User: What chemical problem does this site on the C-GCAxxG-C-C family protein from a Bacteroidales bacterium pose for a minibinder?

Expert: Its helices and loops mix greasy side chains with acidic and basic ones. A binder has to cover the nonpolar surface without stranding nearby charges away from water or a partner. All structures and outcomes here are computed, so the verdicts reflect predictions, not measured affinities.

User: Here are the sequences.

Target: MTERQEKAKAAFLEGHNCAQSVLLAFNTDIGMKDEDLLRISSGFGSGMGRMQETCGALTGGMMVISYLYGKYRVGDHASKELSIEMIGAFVKSFRQKHQDTTCRKLLGLDLGTQEGQIEASEDPAYKRKCTAYVTDAVEILERDILKLQ

Starting binder: GYEEELRRFAEEHGPEGSLSFFLLAYRFSQAVLREYRERGYSQEEADEAAYRLVKAAQRIMRRVERAAQ

The predicted pose of the binder on its target:
């Protein structure tokens, strides 16, 4: 595993959510305070606000792409379109490996119930799956986004 | 130029290379912006030129994606 993958895994196992973990791993490229990255990404775990929609590993990676390549000037239509295309391609790459993109489908578990929450906390398979999603998202980003630099 | 290089990249790597393809298009769009500004064009003119390259990149990738289906 790369240094960024190790950092993301460590952050996740320490207790940060999937989105925080992926975003934090790219702070050497972003250059913000760790606290600011953690705060802005905090609500995207468990598929955004625990709704079990888009996986946090993906939304964290979307934040990475947005910061590095996103539009920040009104007239910069090129950056707008290209960052959207890169995000779409990133999500497609993840989906090819894991067949799904939502927290609910990836885990096969309903976190909206007490029983589902108990199972997620007691079964180590949950952490193994999410750790793999986090490190795989970092791998895709490192392989494909940083390679041309 | 840039469009031909994008076309060659897309043909070589297929739709599976789309993330790298759009990053390459991003780098070329930034080069277009820089080149136009160095030649004295307005920011608006530079933005339009970069955007035309992006539209070409999107057309290229859509064709490659459809051909792979």
């Amino acid at each position: 595993m790369t240094e960024r993958q190790e950092k993301a895994k460590a952050a996740f196992l320490e207790g940060h959510n999937c989105a925080q973990s992926v975003l934090l791993a790219f702070n050497t490229d972003i250059g913000m305070k760790d606290e600011d990255l953690l705060r802005i990404s905090s609500g995207f775990g468990s598929g955004m606000g625990r709704m079990q929609e888009t996986c946090g590993a993906l939304t964290g990676g979307m934040m990475v792409i947005s910061y590095l390549y996103g539009k920040y000037r009104v007239g910069d239509h090129a950056s707008k379109e290209l960052s959207i295309e890169m995000i779409g391609a990133f999500v497609k790459s993840f989906r090819q490996k894991h067949q799904d993109t939502t927290c609910r489908k990836l885990l096969g578990l309903d976190l909206g119930t007490q029983e589902g929450q108990i199972e997620a906390s007691e079964d180590p398979a949950y952490k193994r799956k999410c750790t793999a999603y986090v490190t795989d998202a970092v791998e895709i980003l490192e392989r494909d986004i940083l390679k041309l630099q | 130029g840039y469009e031909e290089e994008l076309r060659r990249f897309a043909e070589e790597h297929g739709p599976e290379g789309s993330l790298s393809f759009f990053l390459l298009a991003y780098r070329f769009s930034q080069a277009v912006l820089r080149e136009y500004r160095e030649r004295g064009y307005s920011q608006e003119e530079a933005d339009e030129a970069a955007y035309r390259l992006v539209k070409a990149a999107q057309r290229i990738m859509r064709r490659v994606e459809r051909a792979a289906q």

How do they meet?

Expert: The binder's second helix lays nonpolar side chains on the target, while its third adds packing, hydrogen bonds and salt bridges. Each candidate makes replacements in the incumbent, the best binder so far, and is compared with it.

User: The first candidate has Leu24His, Tyr26Phe and Tyr51Arg. Leu24 and Tyr26 are in the second helix, one grazing target Leu148, the other lying against target Tyr69, Leu82 and Met86. Tyr51, in the third, rests on target His77. What happens?

Expert: Predicted affinity is essentially unchanged, so the incumbent stays. His24 meets target Leu148, Phe26 keeps the old partners and adds target Ser79, and Arg51 holds no lasting contact. Gains and losses may cancel.

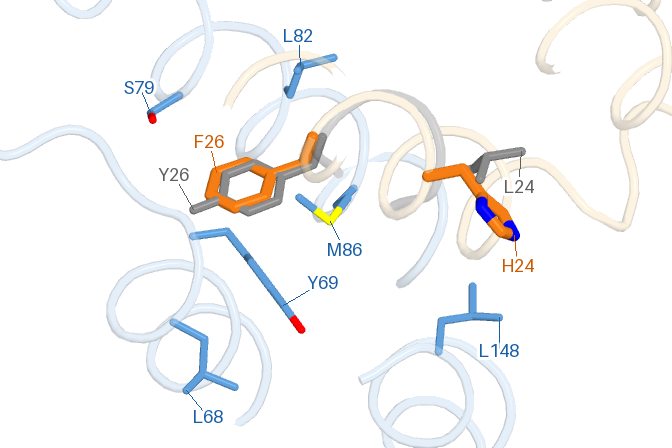
Tyr26Phe and Leu24His near target Tyr69, Leu82, Met86 and Leu148, with old side chains gray, new ones orange and target residues blue. Here and below, any dashes link polar atoms that lie close in one sampled model; the text follows the consensus of the predictions, so the two can differ.

User: What about Gln58Asn? This third-helix glutamine hydrogen-bonds to target Glu81 and Glu85.

Expert: The candidate is less likely to bind, by the model. Asn58 only brushes target Glu85. It offers the same amide on a chain one carbon shorter, probably too short to reach the two carboxylates.

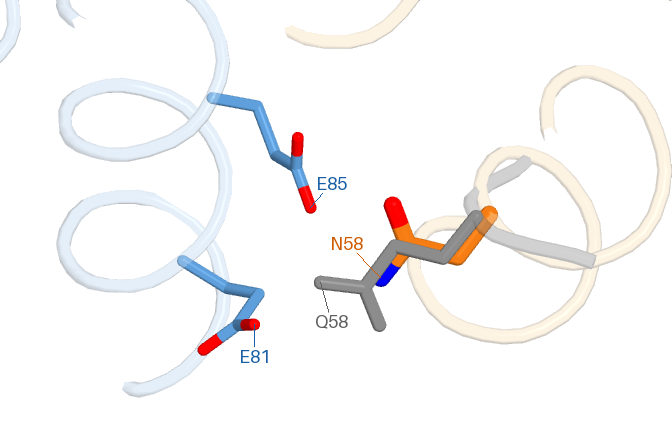
Gln58Asn beside target Glu81 and Glu85.

User: Glu16Lys reverses the charge of a binder loop residue that just skims target Gln96. Does it matter?

Expert: Predicted affinity holds about level, and the incumbent remains. Lys16 finds no regular partner, which suggests that this position is too peripheral for its charge to count.

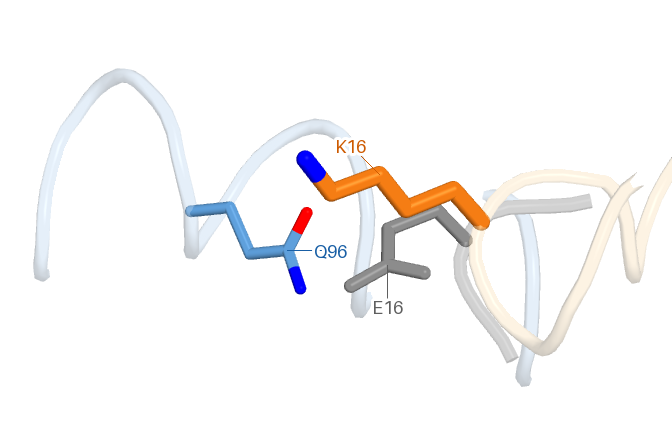
Glu16Lys near target Gln96.

User: Next come Leu19Thr and Asp47Glu. Leu19, in the second helix, nestles against target Met86, Phe90, Asp144 and Ile145. Asp47, in the third, forms a salt bridge with target Arg73.

Expert: Predicted affinity decreases sharply, and the model cannot place the binder reliably. A branched polar group might fit the largely greasy patch badly, or the longer acid might misalign the bridge, but the two effects cannot be separated.

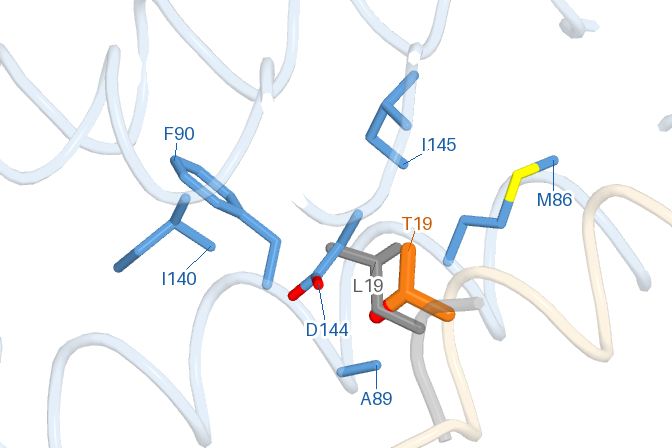
Leu19Thr with target Met86, Phe90, Asp144 and Ile145.

User: And Phe22His with Ser29Phe, both in the second helix? Phe22 leans on target Glu85, while Ser29 is at the fringe of target Ala78 and Leu82.

Expert: This pair is far less likely to bind, by the model, and no dependable arrangement emerges. Histidine is smaller and more polar than the ring it replaces, while Phe29 adds bulk where there may be little room. Either could be responsible.

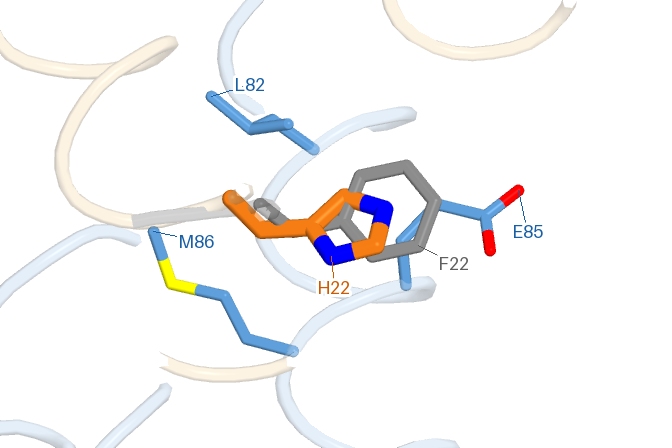
Phe22His near target Leu82, Glu85 and Met86.

User: Suppose Leu19His accompanies Tyr51Asn, changing the leucine on the target's Met86 and Phe90 patch and the tyrosine on target His77.

Expert: There is a large decrease in predicted affinity. His19 touches target Ala89 and hydrogen-bonds to target Ser93 and Asp144, and Asn51 still meets target His77. The new bonds may not repay the cost of stripping water from polar groups, though the smaller side chain at binder position 51 could also contribute.

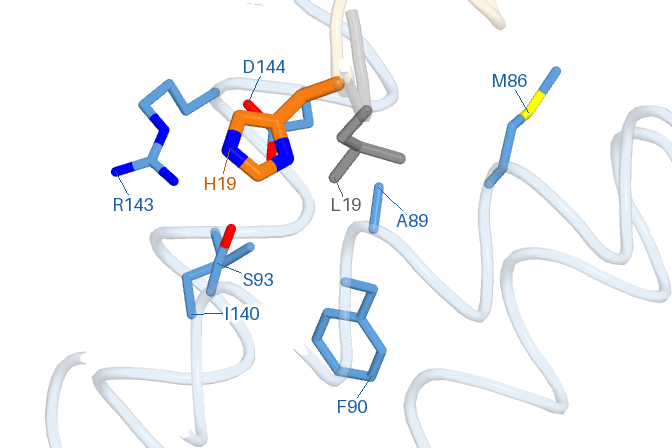
Leu19His among target Met86, Ala89, Phe90, Ser93 and Asp144.

User: How do Ser20Ala, Leu33Arg and Val54Thr fare? In the second helix, Ser20 grazes target Asp144 and Leu148, and Leu33 has no consistent contact. Val54, in the third, sits on target Ala78 and Leu82.

Expert: Predicted affinity increases, and this becomes the incumbent, with all three carried forward. Ala20 settles against target Asp144, and Thr54, shaped much like valine, keeps both partners. Arg33 makes a salt bridge with target Asp76 but also approaches the positive target Arg73. Alanine's preference for helices or the new bridge could help, but no replacement is isolated.

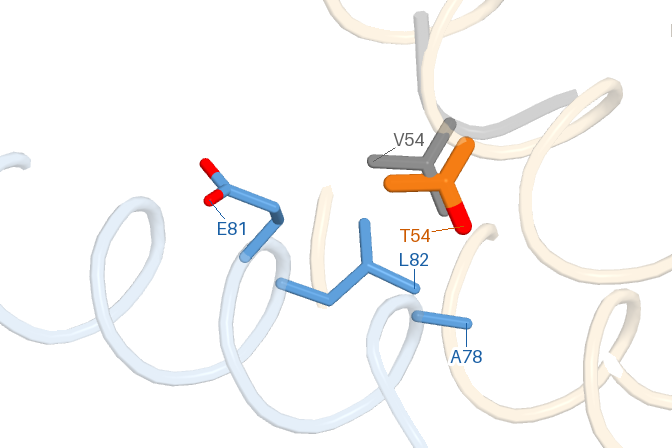
Val54Thr against target Ala78, Glu81 and Leu82.

User: Now take Phe22Val and Tyr26Phe, changing the ring by target Glu85 and the ring by target Tyr69 and Leu82.

Expert: By the model, the candidate is much less likely to bind. Val22 touches target Leu82, Glu85 and Met86, and Phe26 retains its neighbors, but binder Gln58 no longer lies against target Glu85. Since Phe26 also appears in an earlier, neutral candidate, suspicion falls on valine, which may fill the space poorly.

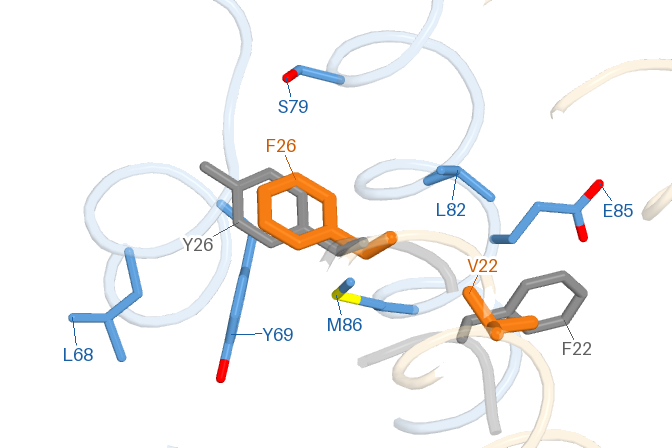
Tyr26Phe and Phe22Val near target Tyr69, Ser79, Leu82, Glu85 and Met86.

User: What does Phe9Tyr do? Phe9 is in the first helix, with no persistent hold on the target.

Expert: It leaves predicted affinity about where it was, and is not kept. Tyr9 makes no lasting contact either, so its hydroxyl seems to have nothing to engage on the target.

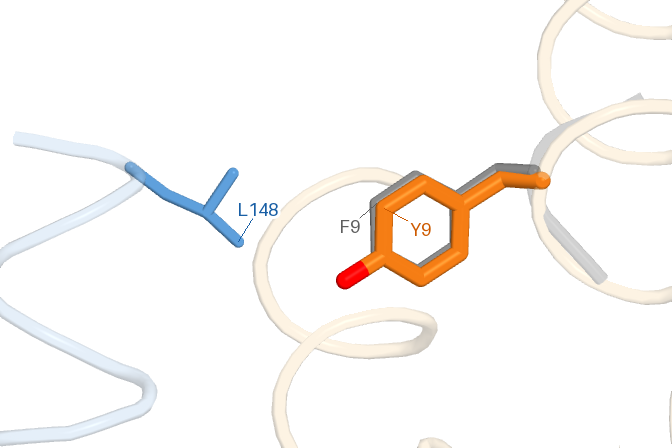
Phe9Tyr, shown with target Leu148.

User: And Ala20Asn, where the alanine rests on target Asp144?

Expert: Predicted affinity decreases. Asn20 touches target Asp144 and Leu148 without gaining a hydrogen bond, and binder Asp47 now sits near the like-charged target Asp76. An unpaired amide and asparagine's weak preference for helices are plausible costs.

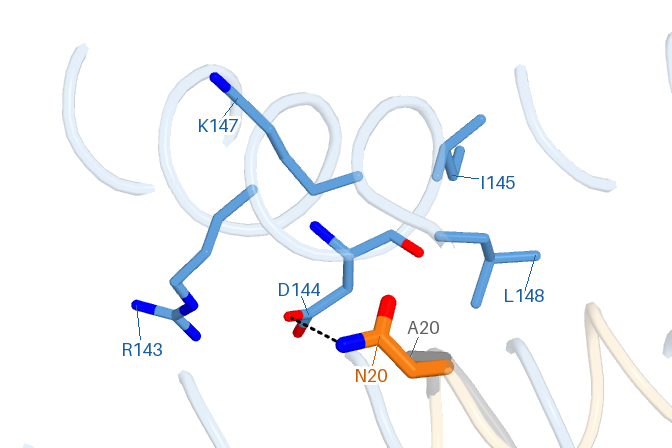
Ala20Asn beside target Asp144, Lys147 and Leu148.

User: Leu19Gly removes a side chain that, in the incumbent, presses on target Met86 and Asp144. What follows?

Expert: The candidate is more likely to bind, by the model, and takes over as incumbent. Gly19 only skims the target, but its neighbors change partners. Binder Ala20 trades target Asp144 for Lys147, and binder Leu23 trades target Ile145 and Leu148 for Leu146. Removing bulk may let the helix seat itself better, room that threonine and histidine would not give.

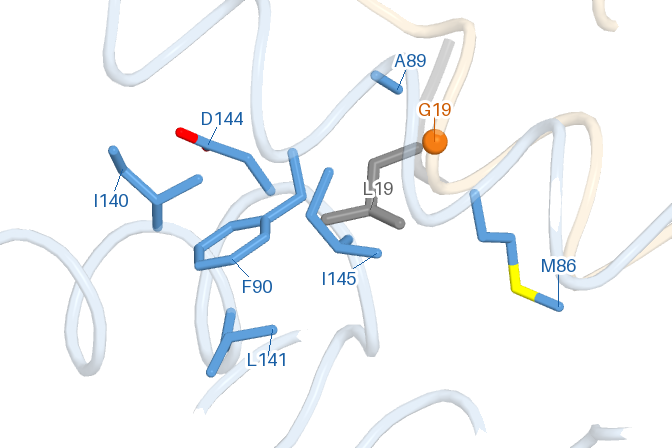
Leu19Gly opposite target Met86, Ala89, Asp144 and Ile145.

User: Consider Leu23Ile with Gln58Asp. The second-helix leucine contacts target Tyr69, Met86 and Leu146, and the glutamine bonds to target Glu81 and Glu85.

Expert: Predicted affinity decreases steeply, with no trustworthy docking. Aspartate is short, like the earlier asparagine, and would also bring negative charge toward two acids. Isoleucine's branching near the backbone may disturb packing too, so the blame is uncertain.

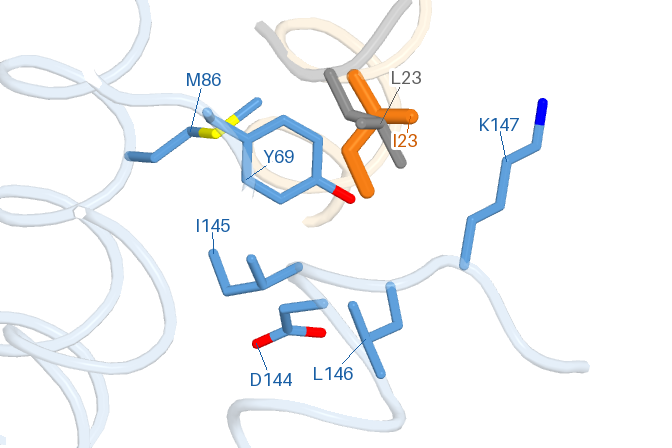
Leu23Ile near target Tyr69, Met86 and Leu146.

User: What of Ala25Met and Thr54Tyr? Ala25, in the second helix, lightly touches target Leu82, while Thr54 covers target Ala78 and Leu82.

Expert: Together they make the design far less likely to bind, by the model, which finds no convincing placement. Both add bulk around the same target leucine, so crowding is a reasonable guess.

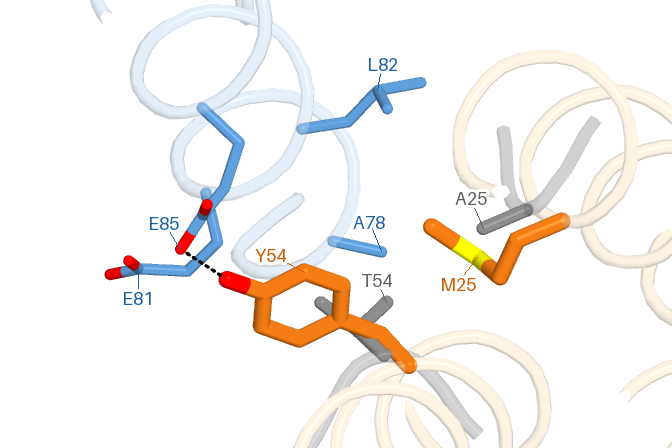
Thr54Tyr and Ala25Met around target Ala78, Glu81, Leu82 and Glu85.

User: Then there are Ala20Leu and Ala25Val. Ala20 now lies on target Lys147, and Ala25 just reaches target Leu82.

Expert: Predicted affinity decreases here. Leu20 touches target Asp144 and Lys147, with a backbone-to-backbone hydrogen bond to Asp144, and Val25 meets target Leu82. However, binder Tyr26 loses target Ser79 and binder Thr54 loses target Ala78. Valine may be wedging that region apart, though it is not tested alone.

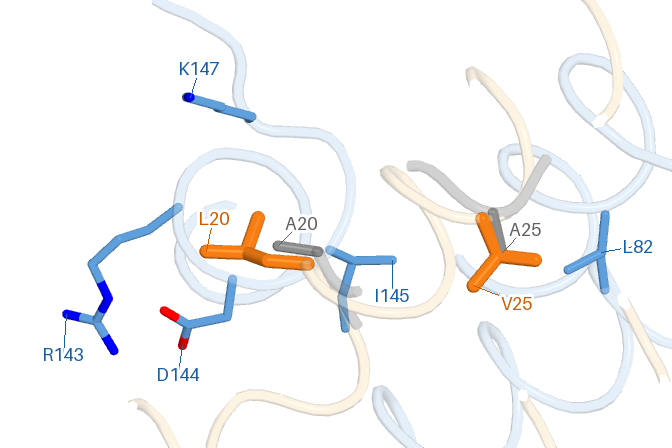
Ala20Leu and Ala25Val with target Leu82, Asp144 and Lys147.

User: What if Ala20Leu, at the contact with target Lys147, comes instead with Thr54Leu, over target Ala78 and Leu82?

Expert: The decrease in predicted affinity is large. Leu20 makes the same contacts as before, and Leu54 extends to target Glu81. Binder Gln58 loses its hydrogen bond to that glutamate, and binder Phe22 leaves target Leu82. The larger residue at binder position 54 probably displaces its neighbors.

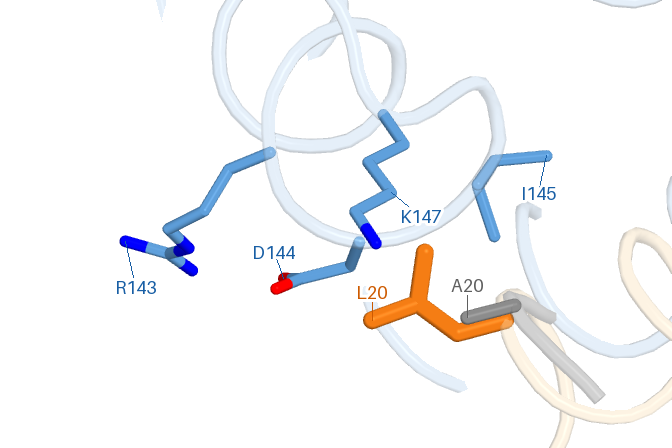
Ala20Leu near target Asp144, Ile145 and Lys147.

User: How about Phe22Trp alone? In the incumbent, Phe22 spans target Leu82 and Glu85.

Expert: Tryptophan leaves the design much less likely to bind, by the model. It adds target Met86, but binder Ala20, Tyr26 and Gln58 give up packing against target Lys147, Ser79 and Glu85, respectively. The bigger ring appears to gain its contact by shifting the rest of the interface.

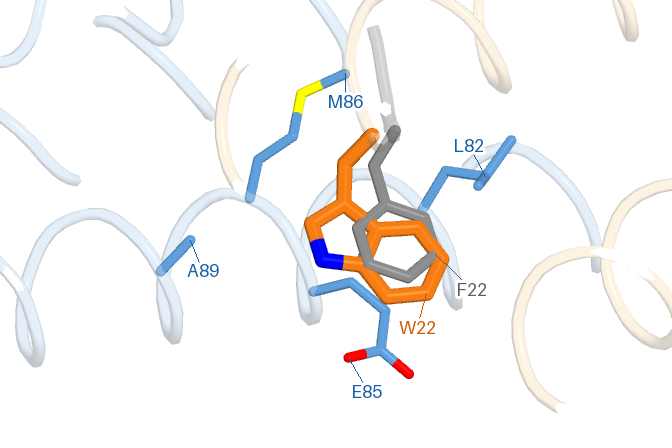
Phe22Trp against target Leu82, Glu85, Met86 and Ala89.

User: And Phe22Glu, replacing that same ring on target Leu82 and Glu85?

Expert: Predicted affinity decreases greatly, and the complex has no well-defined arrangement. Glutamate would remove nonpolar cover from the leucine and face another acid. With the other variants, this suggests a need for a nonpolar group of about phenylalanine's size and shape.

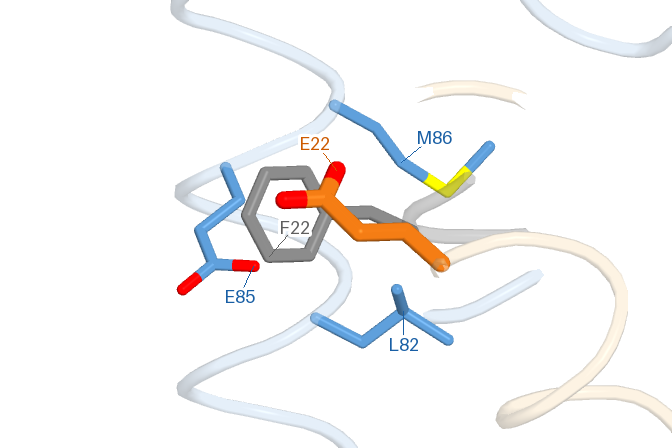
Phe22Glu by target Leu82, Glu85 and Met86.

User: Another candidate has Gln30Lys and Thr54Ile. Gln30, in the second helix, brushes target Ser79, and Thr54 rests on target Ala78 and Leu82.

Expert: It is far less likely to bind, by the model. Lys30 has no stable partner. Ile54 keeps threonine's contacts, but binder Leu23 loses target Met86 and binder Tyr26 loses target Ser79. Crowding would fit the tyrosine and leucine candidates at position 54, although each includes a second replacement.

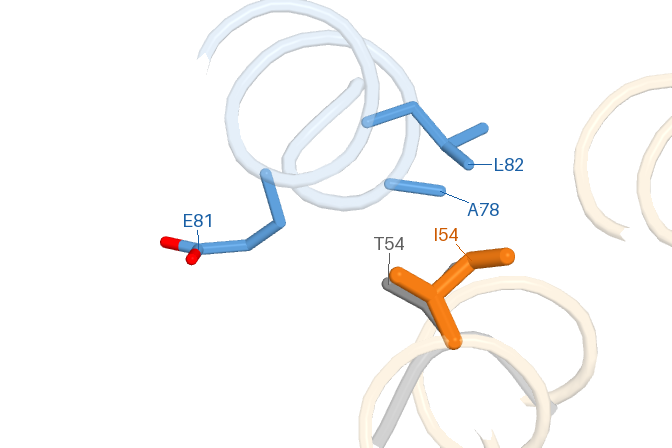
Thr54Ile over target Ala78, Glu81 and Leu82.

User: What about Ala20Leu with Arg33Leu? Ala20 touches target Lys147, while Arg33 bridges to target Asp76 and lies near target Arg73.

Expert: Predicted affinity increases, making this the incumbent. Leu20 contacts target Asp144, Ile145 and Lys147, again with the backbone hydrogen bond. Leu33 has no regular partner, so both the bridge and the repulsion disappear. Binder Asp47 now touches target Gly75 and is no longer near target Asp76. Better packing and less charge conflict could both contribute, and the earlier Leu20 candidates may have suffered from their other replacements.

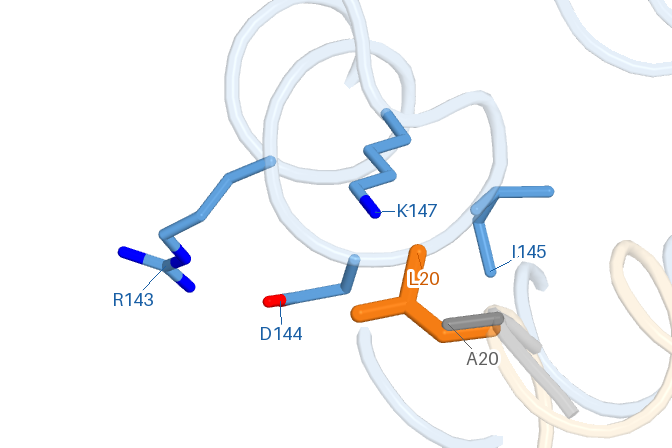
Ala20Leu alongside target Asp144, Ile145 and Lys147.

User: Which design is best overall?

Expert: That one. It differs from the start by Leu19Gly, Ser20Leu and Val54Thr, with position 33 back to leucine. Its interface is predicted with confidence, and it is far more likely to bind, by the model.

Final binder: GYEEELRRFAEEHGPEGSGLFFLLAYRFSQAVLREYRERGYSQEEADEAAYRLTKAAQRIMRRVERAAQ

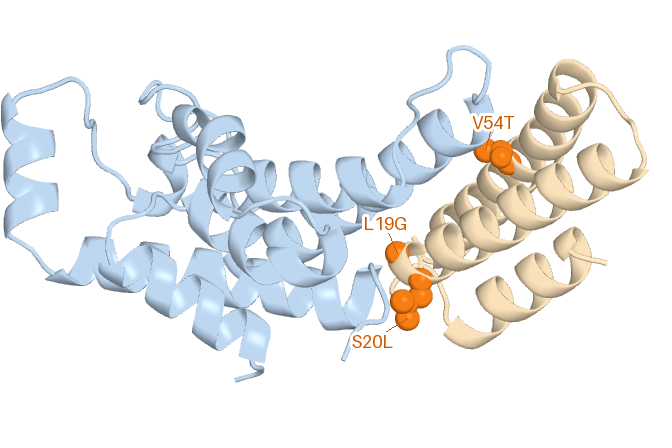
The final complex, with the target pale blue, the binder pale orange and side chains that differ from the start as orange spheres.

User: So what does this target want from a binder?

Expert: The predictions favor a closely fitted nonpolar face on the binder's second helix. Phe22 covers target Leu82 and Glu85, Leu23 meets target Tyr69, Met86 and Leu146, and an aromatic ring at 26 lies on target Tyr69, Ser79 and Leu82. Glycine is favored at binder position 19, and the best design follows it with Leu20 against target Asp144, Ile145 and Lys147.

On the third helix, they favor a compact residue such as Thr54 over target Ala78 and Leu82, and Gln58, long enough to hydrogen-bond to target Glu81 and Glu85. The best design also has binder Asp47 and Arg62 in salt bridges with target Arg73 and Glu85, and binder Gln43 and Tyr51 against target Arg73 and His77, though none is tested alone.

The predictions disfavor tryptophan or glutamate at binder position 22, asparagine at 20 and a shortened side chain at 58. Less certainly, since these come in pairs of replacements, they disfavor histidine or valine at 22, polar side chains at 19 and added bulk at 25 or 54. An extra contact seems to be worth little when it unseats its neighbors.